Interviewer: The target is a DUF4738 domain-containing protein from Flavobacteriaceae: MFSFKKHLPLLFLLLAIALSSCDGRDKKHRTTQQDLIENKALDTFSDVVTYFPEKYTQVVTDTILSNGFEVKINTSTDMKNSVLNAFKVDTTNHKHYYRDLISKIEVSKNGQIILSEVIGKPFFLKFDNTLEDYFKISNLTGVWLDEKSALTKDEIFIYILFNKPETDYSYLYKMIINNQGEYSIKEIEEVD

The starting minibinder is: MEDISFEAAAAMDEEEIEELLSQLDNPNRFYYYILDSADDVSDSSDIERLQRIFFRYIFRRRRR

Predicted starting complex, target first:
Amino acid sequence: MFSFKKHLPLLFLLLAIALSSCDGRDKKHRTTQQDLIENKALDTFSDVVTYFPEKYTQVVTDTILSNGFEVKINTSTDMKNSVLNAFKVDTTNHKHYYRDLISKIEVSKNGQIILSEVIGKPFFLKFDNTLEDYFKISNLTGVWLDEKSALTKDEIFIYILFNKPETDYSYLYKMIINNQGEYSIKEIEEVD
Amino acid sequence: MEDISFEAAAAMDEEEIEELLSQLDNPNRFYYYILDSADDVSDSSDIERLQRIFFRYIFRRRRR
Repeated sequence: MFSFKKHLPLLFLLLAIALSSCDGRDKKHRTTQQDLIENKALDTFSDVVTYFPEKYTQVVTDTILSNGFEVKINTSTDMKNSVLNAFKVDTTNHKHYYRDLISKIEVSKNGQIILSEVIGKPFFLKFDNTLEDYFKISNLTGVWLDEKSALTKDEIFIYILFNKPETDYSYLYKMIINNQGEYSIKEIEEVD
Repeated sequence: MEDISFEAAAAMDEEEIEELLSQLDNPNRFYYYILDSADDVSDSSDIERLQRIFFRYIFRRRRR
């Protein structure tokens, strides 16, 4: 059925003009370009901006082990540094700002402080600059004491996790601390 | 996330938390909800436990 075939070129031409106008409406139209510029400003006002976390947070844990170790971990937000994840749902722009964290650890043995360290990106970059690109898109996500530390006489284990927000792209480190406050750090592939 | 109180989340076992996380579009929202709740919680042991469950979940997902 192609009787509309003779009318179709005219109709498609008119539709093509209208459809071209849909996307930039002849792109050279000042009104369309002005609308796009103003809509960019309006899109900014209509953006959904979310911070994770929203406010300054501080979590302090203090674990006293029967082997004479005491581990204090103070993890807090860096309110000046974030990783952005931006995406669109339908016509709405979402901007998720994931705030970086800093963790201060203090380890005592038999009532004496044997280690005090600040865990974060600068700590790792100091000795391994190959992490620089990863640290542009990821954050410190957690620092925690391994429960198995209670089963030892002369060492404890602290896990350090970096993660790219909203993904499973992560690096996990194990920090091993002895009675003298000496430590080593290694990347691990499995938590046990 | 707003539908679950911190007290309700703290009472869940690890398998229940993992099931909750698997149903979220963005499981990181659970973790950041924990962080935002930290100032209102008098006992940090619940915070630490929930954080550890989340950290294990994220890392295990990396390997799958």

Designer: Every structure and outcome here comes from computational prediction rather than measurement.

Interviewer: What does D39S+Q51M do to the binder?

Designer: It ranks about level, so the starting design remains the running best. Position 39, in helix 3, only skims the target around Y56 either way. In helix 4, methionine rests against the target's V59, which glutamine only grazes, but the pair brings no net gain.

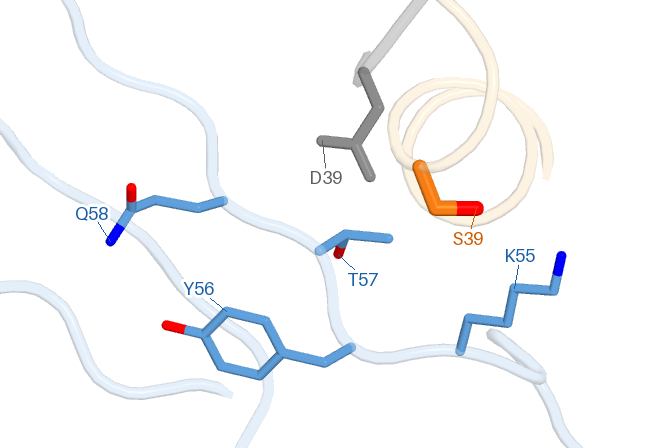
D39S beside target K55, Y56, T57 and Q58, with the old side chain gray, the new one orange and target residues blue. These views use one predicted model apiece and draw its polar contacts as dashes; the text goes by what most predictions agree on, which may be fewer bonds.

Interviewer: And L35V+R63K?

Designer: The predicted effect is neutral, and neither edit is kept. Beforehand, L35 in helix 3 lies against the target's P53, and loop residue R63 brushes its E190. The candidate cannot be placed reliably, so its contacts are unknown.

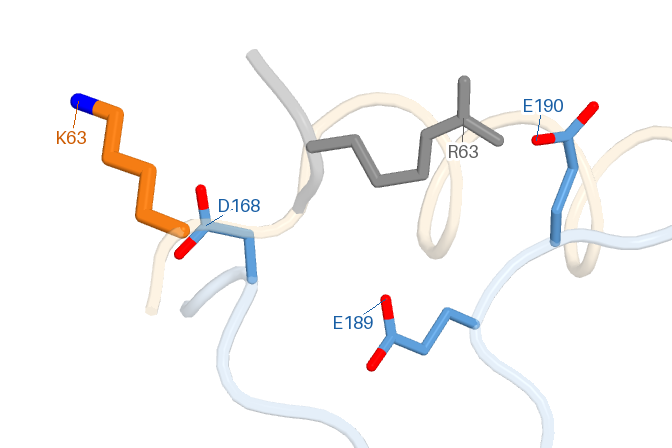
R63K, laid onto the earlier pose, near target D168, E189 and E190.

Interviewer: How about Y32F+E48Q?

Designer: It is predicted to be tolerated, without displacing the running best. Stripped of its hydroxyl, the helix 3 ring still meets the target's F52 and Y98 and adds P53 as the binder shifts. In helix 4, glutamine keeps glutamate's contact with target T61. Neither hydroxyl nor charge seems essential here.

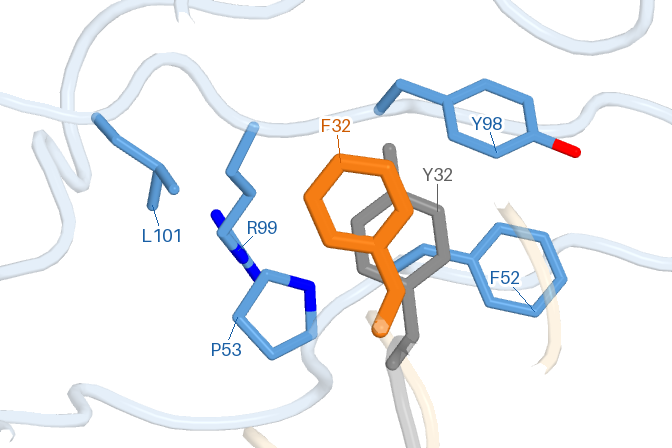
Y32F with target F52, P53 and Y98.

Interviewer: What follows from E48D+I58V?

Designer: The ranking hardly moves, and both helix 4 edits are dropped. The shorter aspartate only just reaches the target's T61, while position 58 trades a faint contact with target N163 for one with L161. The binder shifts, gaining hydrogen bonds through R52 and R62 but losing one through N26.

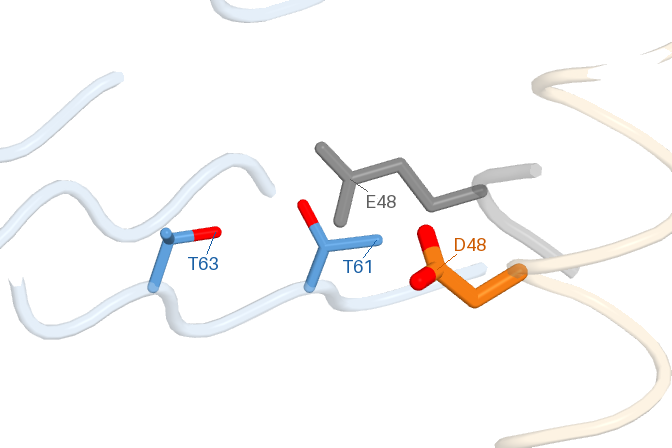
E48D near target T61 and T63.

Interviewer: What about L35V alone?

Designer: It ranks higher and becomes the running best. The smaller side chain meets the target's T57 instead of P53. In the shifted pose, binder N28 contacts target Y98 and binder R62 forms a salt bridge with target E189, though binder I47 eases away from target V59. Valine may let the helix settle differently, and R63K apparently masks this benefit in the earlier pair.

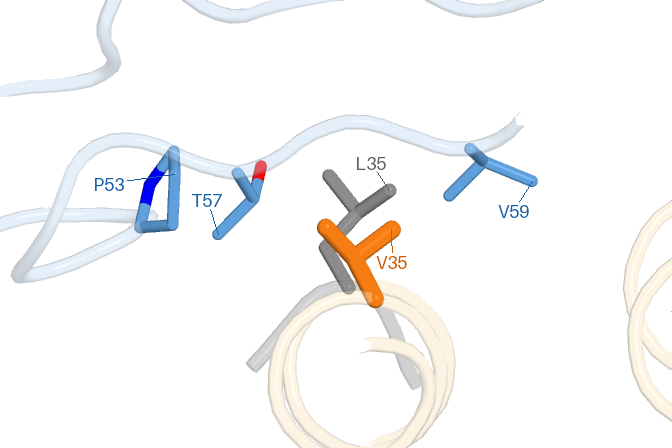
L35V with target P53, T57 and V59.

Interviewer: With V35 carried forward, how does S44Q+E48Q fare?

Designer: It ranks far lower and is discarded. In the running best, these helix 4 residues graze the target's V60 and rest on T61, respectively; the candidate has no dependable pose. Since E48Q is tolerated earlier, extra bulk at 44 is the likelier cause, though nothing isolates it.

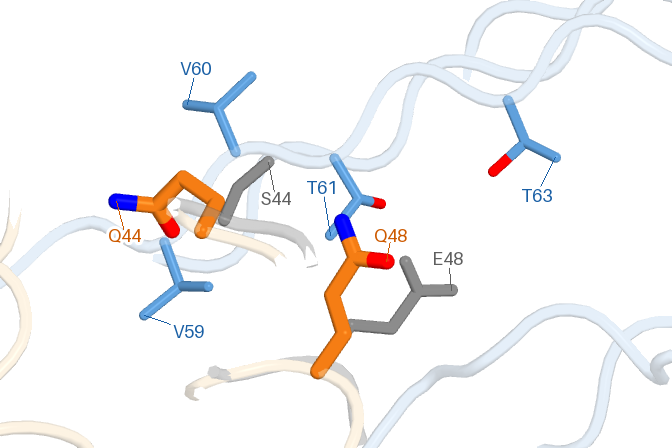
S44Q+E48Q beside target V59, V60, T61 and T63.

Interviewer: And I47K?

Designer: The predicted effect is strongly negative, so isoleucine stays. It sits in helix 4, lightly touching the target's V59, whereas lysine leaves the binder's placement uncertain. A charge may be poorly suited beside that nonpolar strand residue.

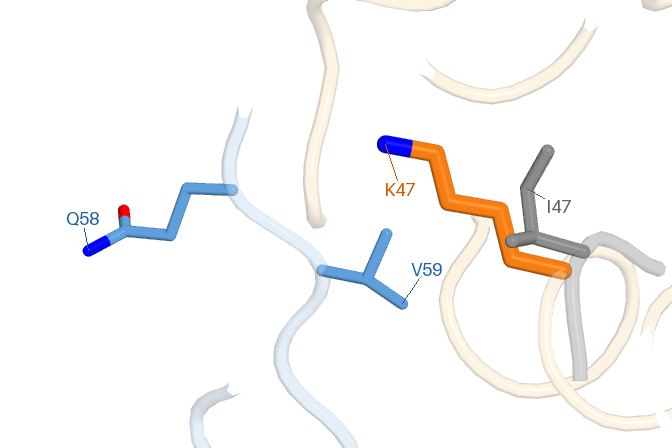
I47K near target Q58 and V59.

Interviewer: What happens with D39A+F59H?

Designer: It is predicted to be very damaging and is set aside. In the running best, D39 makes a salt bridge with the target's K55, and F59 in helix 4 nestles among target L161, L172, E189, E190 and V191. No reliable pose emerges afterward. The more polar histidine may suit those leucines poorly, but either edit could contribute.

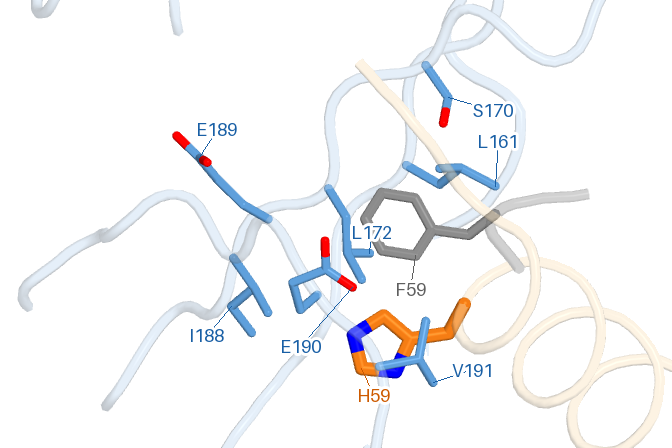
F59H among target L161, L172, E189, E190 and V191.

Interviewer: How does Q51M+R56L do?

Designer: This candidate ranks far higher and becomes the running best. Both helix 4 positions go from glancing to close contact: methionine against the target's V59, and leucine against its W144 and V191, where arginine only skims E147 and V191. The added nonpolar contact plausibly outweighs losses as the pose shifts, including binder N26's hydrogen bond to target E166. Q51M's earlier neutral pairing points toward R56L, but neither appears alone.

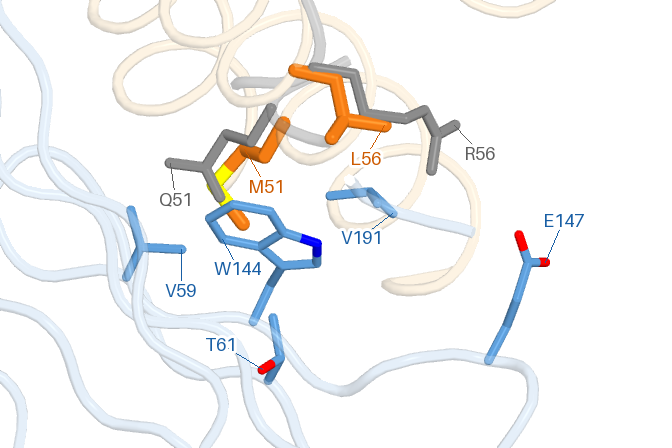
Q51M+R56L with target V59, W144, E147 and V191.

Interviewer: On that background, what about N28F+R52W?

Designer: It ranks much lower and is not kept. N28 in helix 3 only brushes the target's Y98, but R52 in helix 4 lies against its W144 and pairs with the charge of E147. Losing that salt bridge or adding bulky rings could be responsible; the new pose is too uncertain to tell.

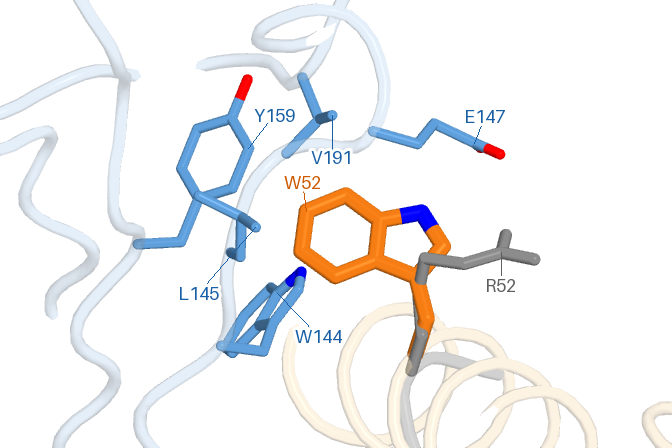
R52W, laid onto the earlier pose, near target W144 and E147.

Interviewer: And Y31K+Y32I?

Designer: The predicted effect is sharply negative, so both tyrosines remain. From helix 3, Y31 contacts the target's L101, and Y32 its F52, P53 and T57. The candidate finds no trustworthy placement, perhaps because a charged chain and a branched one cannot cover that largely nonpolar surface.

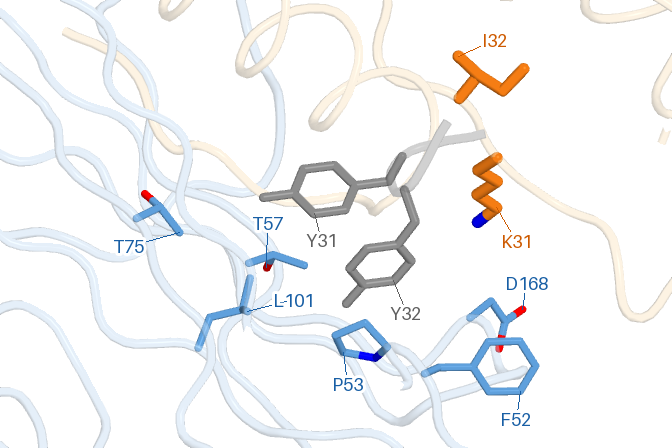
Y31K+Y32I, laid onto the earlier pose, with target F52, P53, T57 and L101.

Interviewer: What does F55N do?

Designer: It is predicted to be severely damaging and is dropped. The helix 4 phenylalanine spans the target's T141, G142 and W144. Asparagine, which gives no clear pose, may be unable to replace that packing.

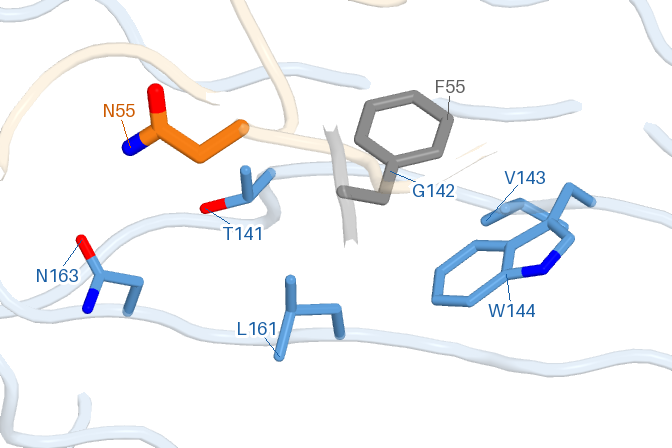
F55N, laid onto the earlier pose, beside target T141, G142 and W144.

Interviewer: How about Y31F+R62N?

Designer: It ranks far lower, leaving the running best unchanged. Position 31 loses the target's L101 and finds no consistent partner. Loop position 62 still touches target D168 but gives up its salt bridge with E189. Either the hydroxyl or the positive charge could matter.

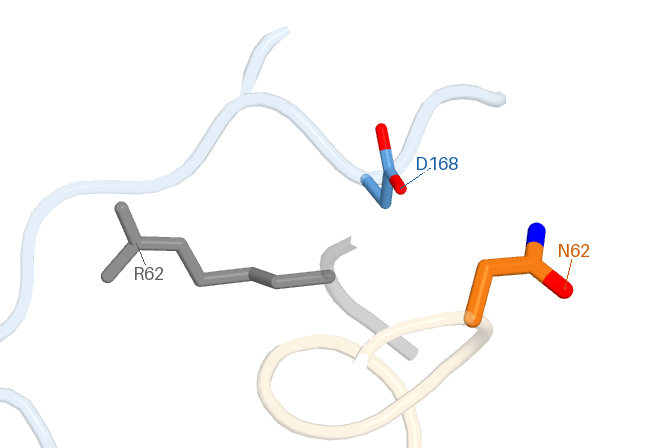
R62N near target D168, with the old binder laid onto the new pose.

Interviewer: And F55T?

Designer: The predicted effect is strongly negative, and the edit is not kept. The ring covering the target's T141, G142 and W144 is gone, and the binder's position becomes unclear. Threonine's branched side chain may also sit poorly in a helix.

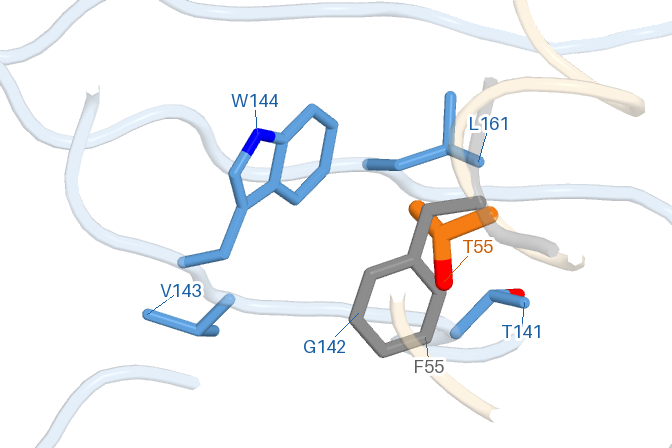
F55T with target T141, G142, W144 and L161.

Interviewer: What comes of F59K?

Designer: It ranks much lower, so F59 stays. Phenylalanine contacts the target's L161, L172 and E189. Lysine keeps L172 and hydrogen-bonds to the E189 backbone but loses L161, while binder L56 parts from target W144. That hydrogen bond seems a poor exchange for nonpolar packing.

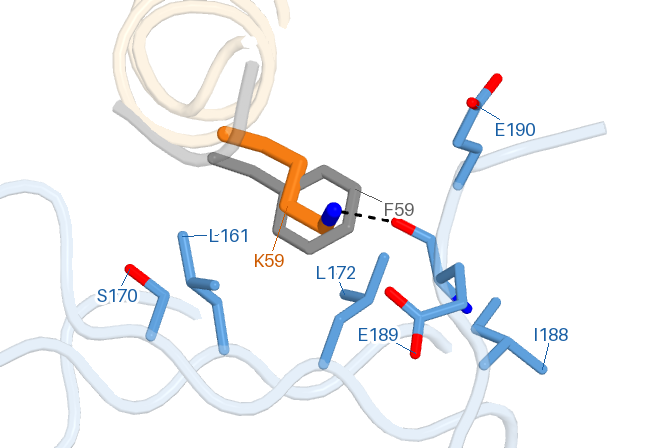
F59K among target L161, L172 and E189.

Interviewer: How does Y32M fare?

Designer: It is predicted to be tolerated, with no gain, so tyrosine stays. In a shifted pose, methionine keeps the target's F52 and P53 while losing T57. A flexible nonpolar chain can apparently stand in for the ring.

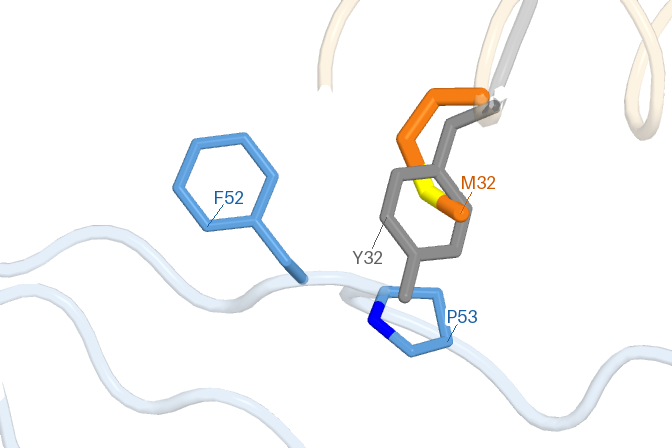
Y32M beside target F52 and P53, with the old binder laid onto the new pose.

Interviewer: And D39A+F55S?

Designer: It ranks higher and becomes the running best. Alanine rests against the target's K55, whereas D39 by now has no stable partner. Serine contacts target W144 and L161, giving up T141 and G142. The binder shifts, its Y31 hydrogen-bonding to the target's T141 backbone and its N26 to target E166. Smaller side chains may permit this seating, but neither edit is isolated, and the contacts do not explain why serine fares so differently from asparagine and threonine.

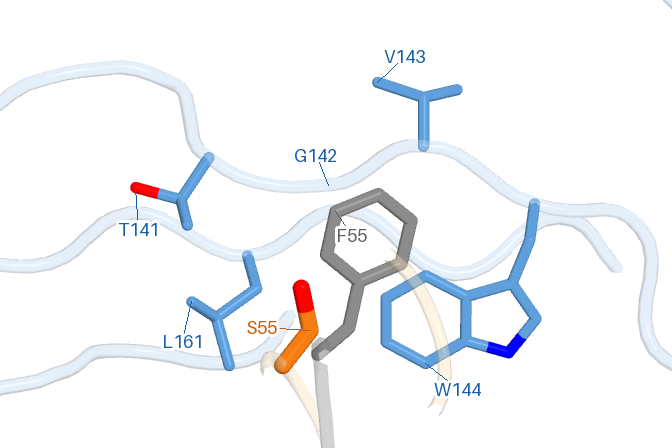
F55S with target T141, G142, W144 and L161.

Interviewer: Which design is best overall?

Designer: The one carrying L35V+D39A+Q51M+F55S+R56L, which ranks far higher than the start and has a confidently predicted interface: MEDISFEAAAAMDEEEIEELLSQLDNPNRFYYYIVDSAADVSDSSDIERLMRIFSLYIFRRRRR

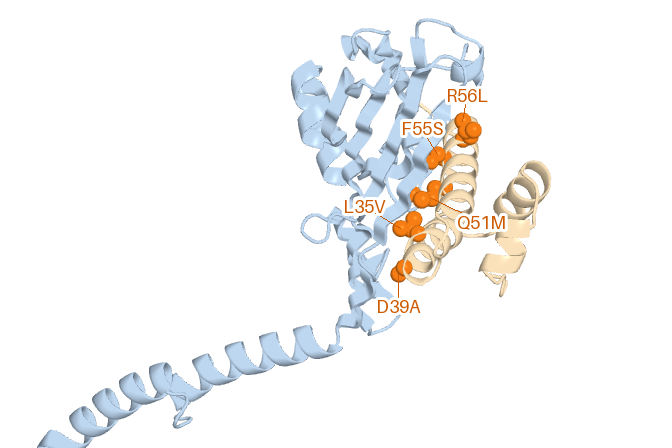
The final complex, with the target pale blue, the binder pale orange and side chains that differ from the start as orange spheres.

Interviewer: What does this target want from a binder?

Designer: The predictions favor nonpolar side chains along helix 4, facing the target's strands: M51 on target V59, L56 on W144, and F59 on L161 and L172. Binder R52 also lies against W144. In helix 3, they favor a compact valine at 35 and a ring or methionine at 32 against the target's F52 and P53. Hydrogen bonds from binder N26, Y31 and D36 accompany that packing.

They disfavor lysine at binder positions 47 and 59, and asparagine or threonine at 55, where serine is favored together with A39. More tentatively, since the evidence comes from paired edits, they argue against enlarging S44, placing bulky rings at 28 and 52, or replacing Y31 and R62.